Mutating a minibinder against a Nudix hydrolase domain

The target was a Nudix hydrolase domain-containing protein from Candidatus Komeilibacteria.

Target sequence: MKDLFYKFIHPFRRVYWFIVRPNTRGVKGIPIHGNSVLMIKNSYVRNKYWTFPGGRIKRGEDPRQAAHRETREEVGIDSKQYHFLHTYKNIKEHKRDTVYVFTTVVDSDSFKIDTAEVLEAQWFTIDALPAFLSPSIPQYIPLLKNRVHETDKNKF

Starting binder: HEEDEEMSREEEREFLEFMLRMLRALERVFQRQRQQDLQELQQIIAEDGGGNEESSGIQQQFQQQQQQESQQRQEEIRKQEEEINAALAAL

All structures and outcomes here were computed, not measured.

L41F/F62Y/E69Q seemed to diminish predicted affinity. The binder's L41 had rested on the target's F84, T87 and Y100, its F62 had covered T87, K89 and T98, and its E69 had paired with K89. The variant could not be placed reliably, so added bulk and lost charge both remained possible causes.

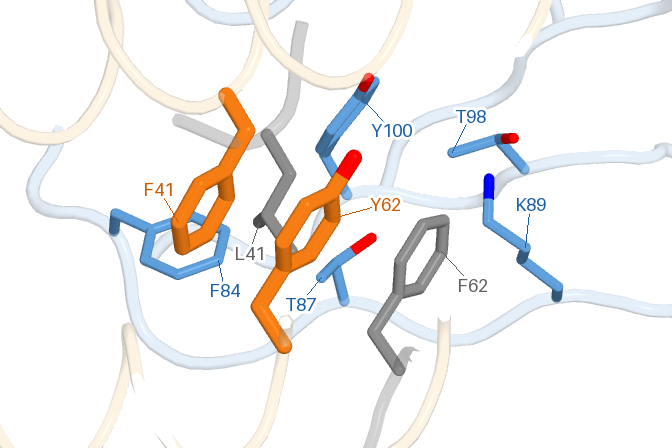
L41F and F62Y near the target's F84, T87, K89, T98 and Y100, with old side chains gray, new ones orange and target residues blue. Dashes in these pictures mark polar contacts in a single prediction; only those that persist from model to model count as bonds in the text.

For L23E/A90W, computed binding was about level with the running best. Glutamate gave up the leucine's contact with the target's V15, and position 90 had no stable contact before or after. That leucine appeared dispensable, but the starting design was kept.

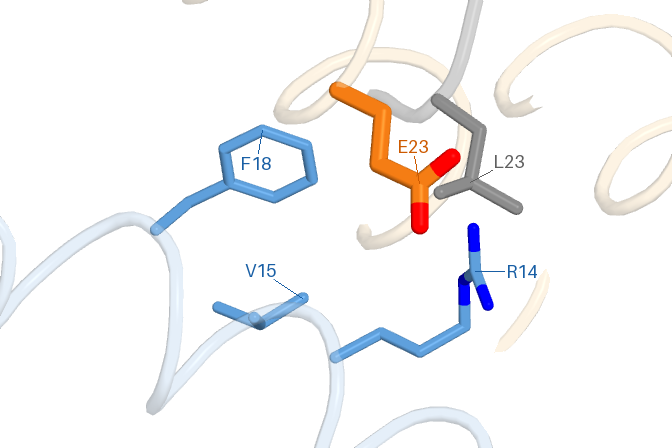
L23E beside the target's R14, V15 and F18.

E3Q/I58P, compared with the running best, was predicted to reduce affinity, and its placement was uncertain. The binder's E3 had made no lasting contact, whereas its I58 had lain against the target's F84. Proline was the likelier cause, since it would disturb the second helix as well as remove that packing.

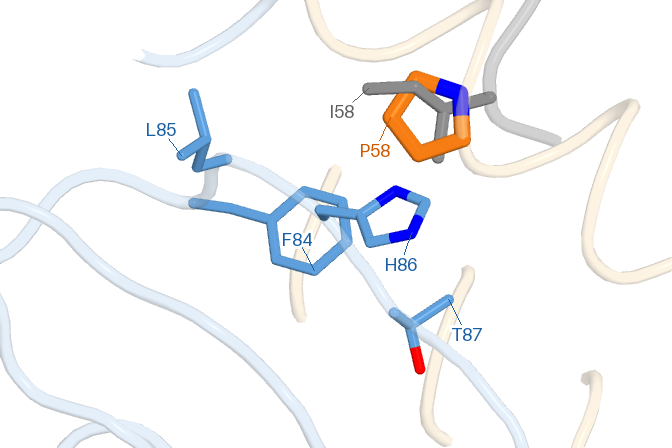
I58P beside the target's F84, L85, H86 and T87.

I44G/E47W/A87V appeared to diminish modelled affinity sharply, leaving no dependable pose. The binder's I44 had nestled among the target's P63, F84, Y100 and F102, and its E47 had formed a salt bridge with R64, while position 87 had lacked a regular partner. Glycine would empty that nonpolar site, and tryptophan could not replace the charge.

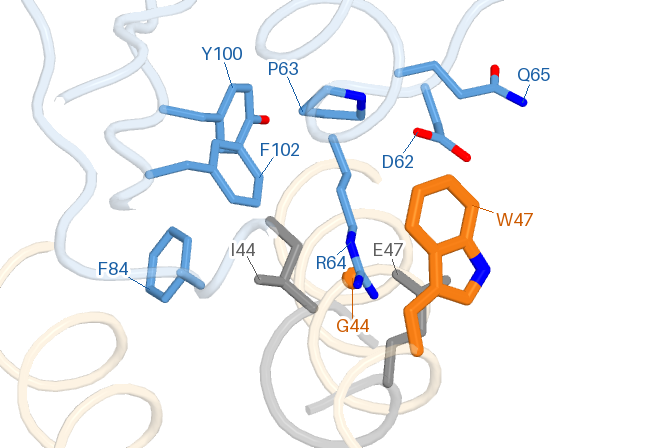
I44G and E47W near the target's P63, R64, F84, Y100 and F102.

The prediction for E47L/D48A/E76G was much weaker binding, again without a trustworthy pose. The binder's E47 and D48 had both paired with the target's R64, and D48 had also hydrogen-bonded to the F84 backbone. The binder's E76 had paired with the target's R14. Removing these acids probably left both arginines without partners.

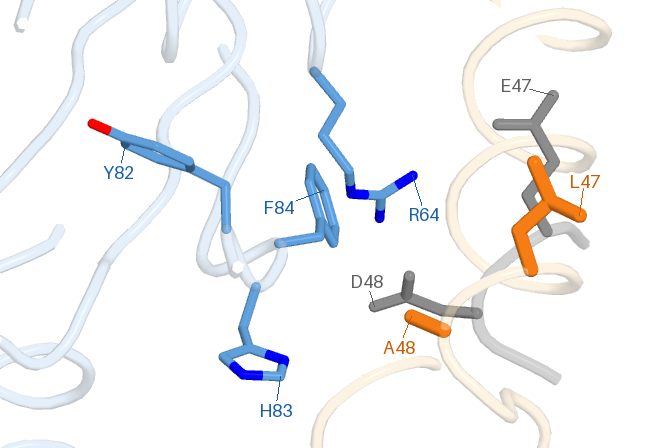
D48A and E47L near the target's R64, H83 and F84.

E40Y/E69W was predicted to bind less well than the running best. Tyrosine still touched the target's R25, P63 and Y100, but lost the salt bridge to R25 and hydrogen bond to Y100. Tryptophan leaned on the target's K89 where glutamate had paired with its charge. The large rings apparently did not repay those losses.

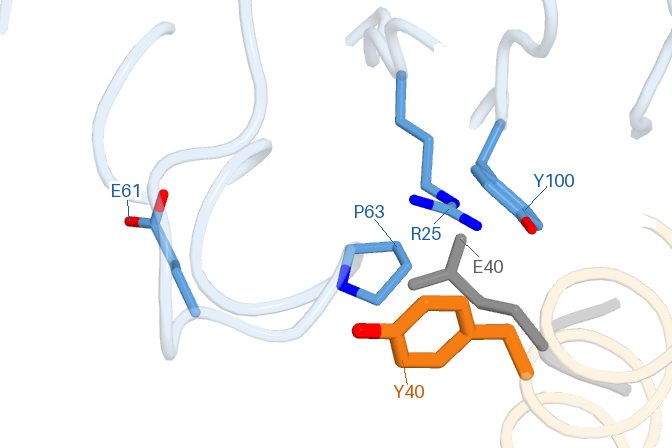
E40Y beside the target's R25, P63 and Y100.

E12Q/L26K seemed to enhance predicted affinity and became the running best. The binder's position 12, previously free, now met the target's F8. Leucine 26 had touched the target's V15 and I19; lysine lay along F18 and I19 and hydrogen-bonded to the backbone of I19 and R21. Its long nonpolar stem and amino tip plausibly suited this helix end, although the binder also shifted and neither mutation was tested alone.

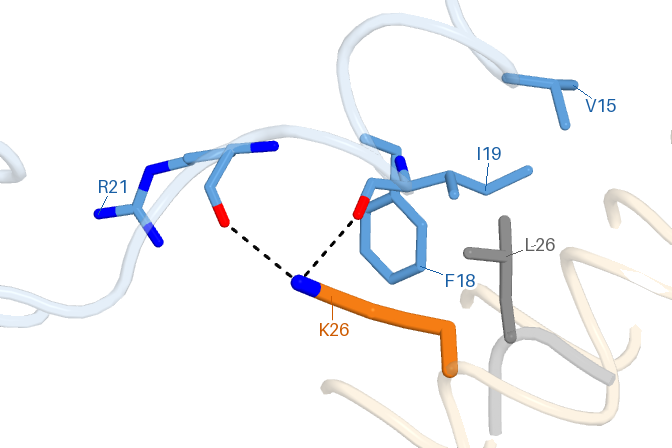
L26K beside the target's V15, F18, I19 and R21.

With E6A/F62Q, computed binding fell far below the running best, and no convincing complex emerged. The binder's E6 had held no consistent contact, which pointed to the loss of its F62 ring from the target's T87, K89 and T98. Glutamine would offer that strand surface much less nonpolar cover.

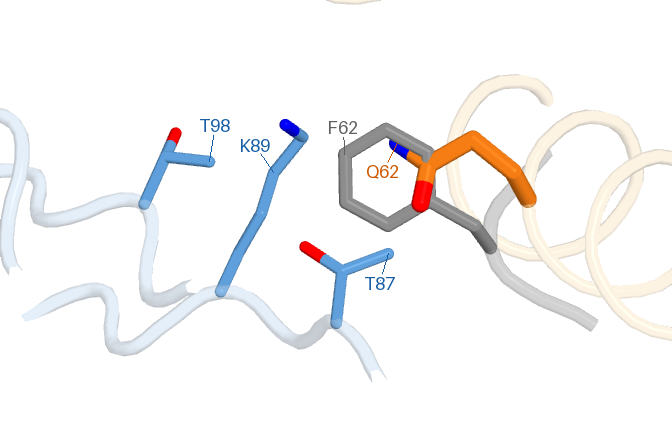
F62Q beside the target's T87, K89 and T98.

K26L/E54W, relative to the running best, was expected to reduce affinity. The restored leucine touched only the target's I19, without lysine's backbone hydrogen bonds. Position 54 traded the target's L143 for packing on F84 and L85 and a hydrogen bond to the L85 backbone. The result was consistent with a useful lysine, though tryptophan and a shifted pose could have contributed.

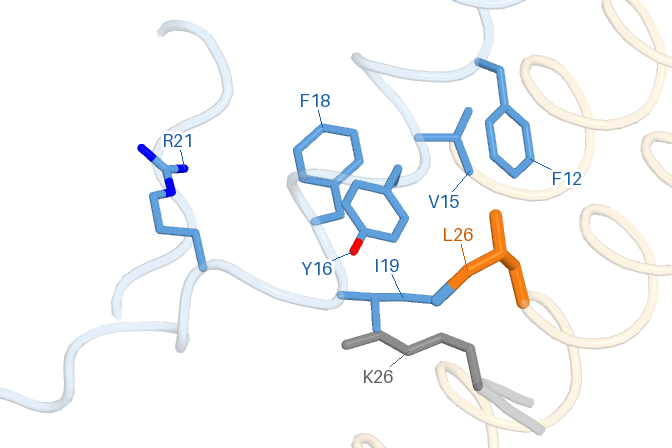
K26L near the target's V15, F18, I19 and R21.

E69P/I84V seemed to lower predicted affinity greatly, and the binder's position became unclear. Its E69 had paired with the target's K89, and its I84 had touched F12. Proline removed the charge and probably distorted the second helix, a harsher change than shortening isoleucine to valine.

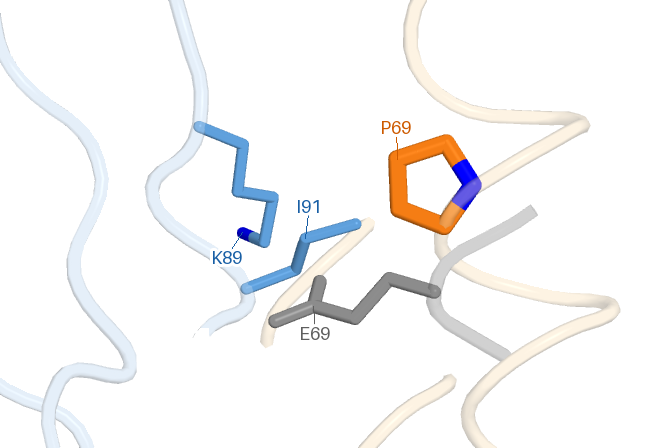
E69P beside the target's K89 and I91.

For M22L/Q80N, the prediction was essentially unchanged binding, and the running best stood. Leucine kept methionine's contact with the target's I19, while the shorter asparagine kept V15 but no longer reached F18. These conservative replacements appeared to be tolerated.

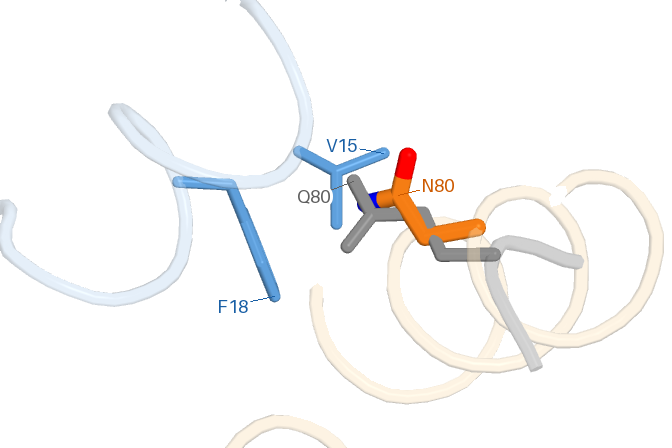
Q80N beside the target's V15 and F18.

D37I/I44L/I45L was predicted to bind far more weakly than the running best. Position 37 lost its salt bridge to the target's K89 and packed on R25 and T98 instead. Leucine 44 kept the target's F84, Y100 and F102 but lost P63 and a backbone hydrogen bond with R64, while position 45 stayed on F84. The missing charge, the altered branching or both may have spoiled the fit.

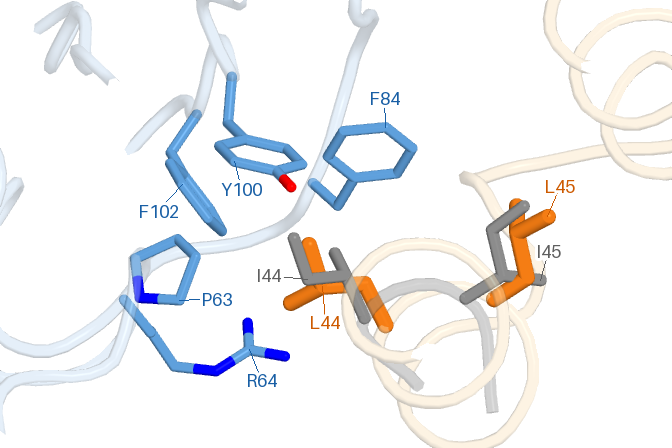
I44L and I45L near the target's P63, R64, F84, Y100 and F102.

E5L/I84Y appeared to diminish modelled affinity. Position 5 remained without a stable partner, and tyrosine added the target's V15 to the existing F12 contact. Elsewhere, the binder lost packing on the target's F8, N23 and K89, so the larger ring may have unsettled the fit.

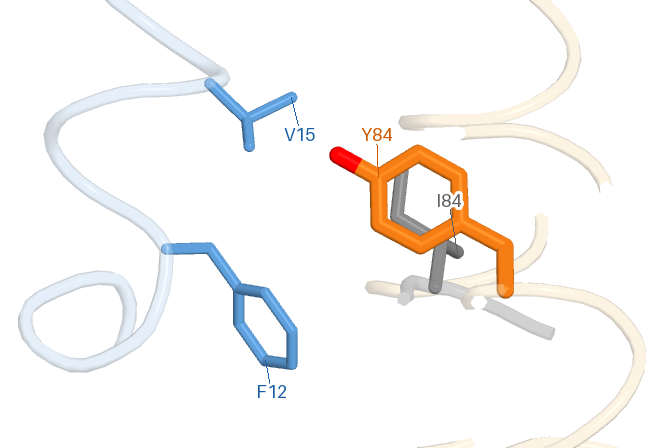
I84Y beside the target's F12 and V15.

Computed binding improved with Q33N/E83Q, which was carried forward. Position 33 stayed on the target's N23. Glutamate 83 had only grazed the target's F12, whereas glutamine packed against it and hydrogen-bonded to the P11 backbone. An amide can donate a hydrogen bond where a carboxylate cannot, making E83Q the likelier contributor, though it was not isolated.

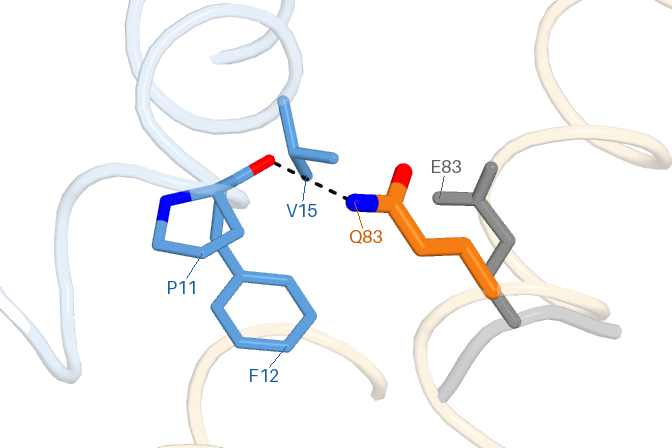
E83Q beside the target's P11, F12 and V15.

E5A/N33R/I45T, compared with the running best, was predicted to reduce affinity greatly. Position 5 moved from the target's M1 to a glancing contact with L4, while positions 33 and 45 stayed on N23 and F84. The binder's L41 lost the target's Y100, and its Q65 lost packing on K89. Threonine is a more polar partner for an aromatic ring, but the contacts did not explain so large a drop.

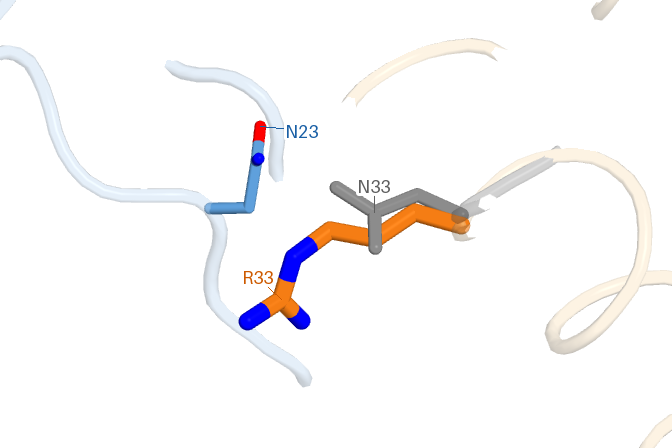
N33R beside the target's N23.

M19L/E40I/R73F seemed to enhance predicted affinity and became the running best. Position 19 went from the target's V15, Y16 and I19 to F12 and V15. Isoleucine 40 kept the packing on the target's R25, P63 and Y100 without glutamate's polar bonds, and the binder's Q36 and D37 engaged R25 instead. Phenylalanine 73 met the target's F18, giving up a salt bridge to D97 but ending a close approach to the like-charged R21. Nonpolar packing and relief of repulsion may both have helped.

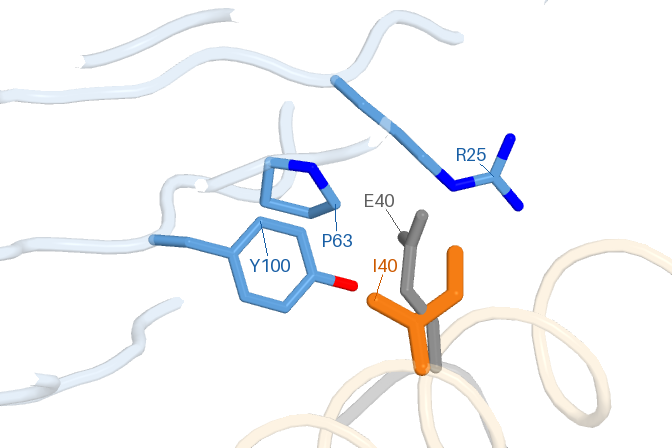
E40I beside the target's R25, P63 and Y100.

The overall best design carried E12Q/M19L/L26K/Q33N/E40I/R73F/E83Q. It had a confidently modelled interface and was predicted to bind far better than the start.

Final binder: HEEDEEMSREEQREFLEFLLRMLRAKERVFQRNRQQDLQILQQIIAEDGGGNEESSGIQQQFQQQQQQESQQFQEEIRKQEEQINAALAAL

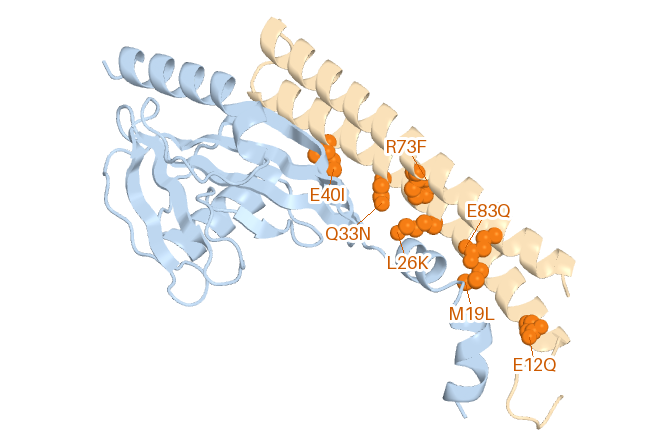
The whole final complex, with the target pale blue, the binder pale orange and side chains that differ from the start as orange spheres.

The predictions favored a binder covering two surfaces, although mutations always came in groups and individual roles were inferred. On the target's strands and neighboring helix, they favored nonpolar side chains of a particular shape: binder I44 among P63, F84, Y100 and F102, binder L41, I45 and I58 around F84, and binder F62 over T87, K89 and T98. Acids bordered this patch, with binder E47 and D48 facing the target's R64, and binder D37 and E69 facing K89. Position 40 accepted a compact isoleucine, with neighbors engaging the target's R25.

Along the target's helix from F8 to I19, the predictions favored nonpolar cover from binder F15, L16, L19 and F73, with hydrogen-bond donors at binder K26 and Q83 reaching the target's backbone. They disfavored variants that put proline in the second helix, reshaped I44, replaced F62, removed the acids facing the target's R64 or K89, or placed large rings at binder positions 40, 41, 54 or 84.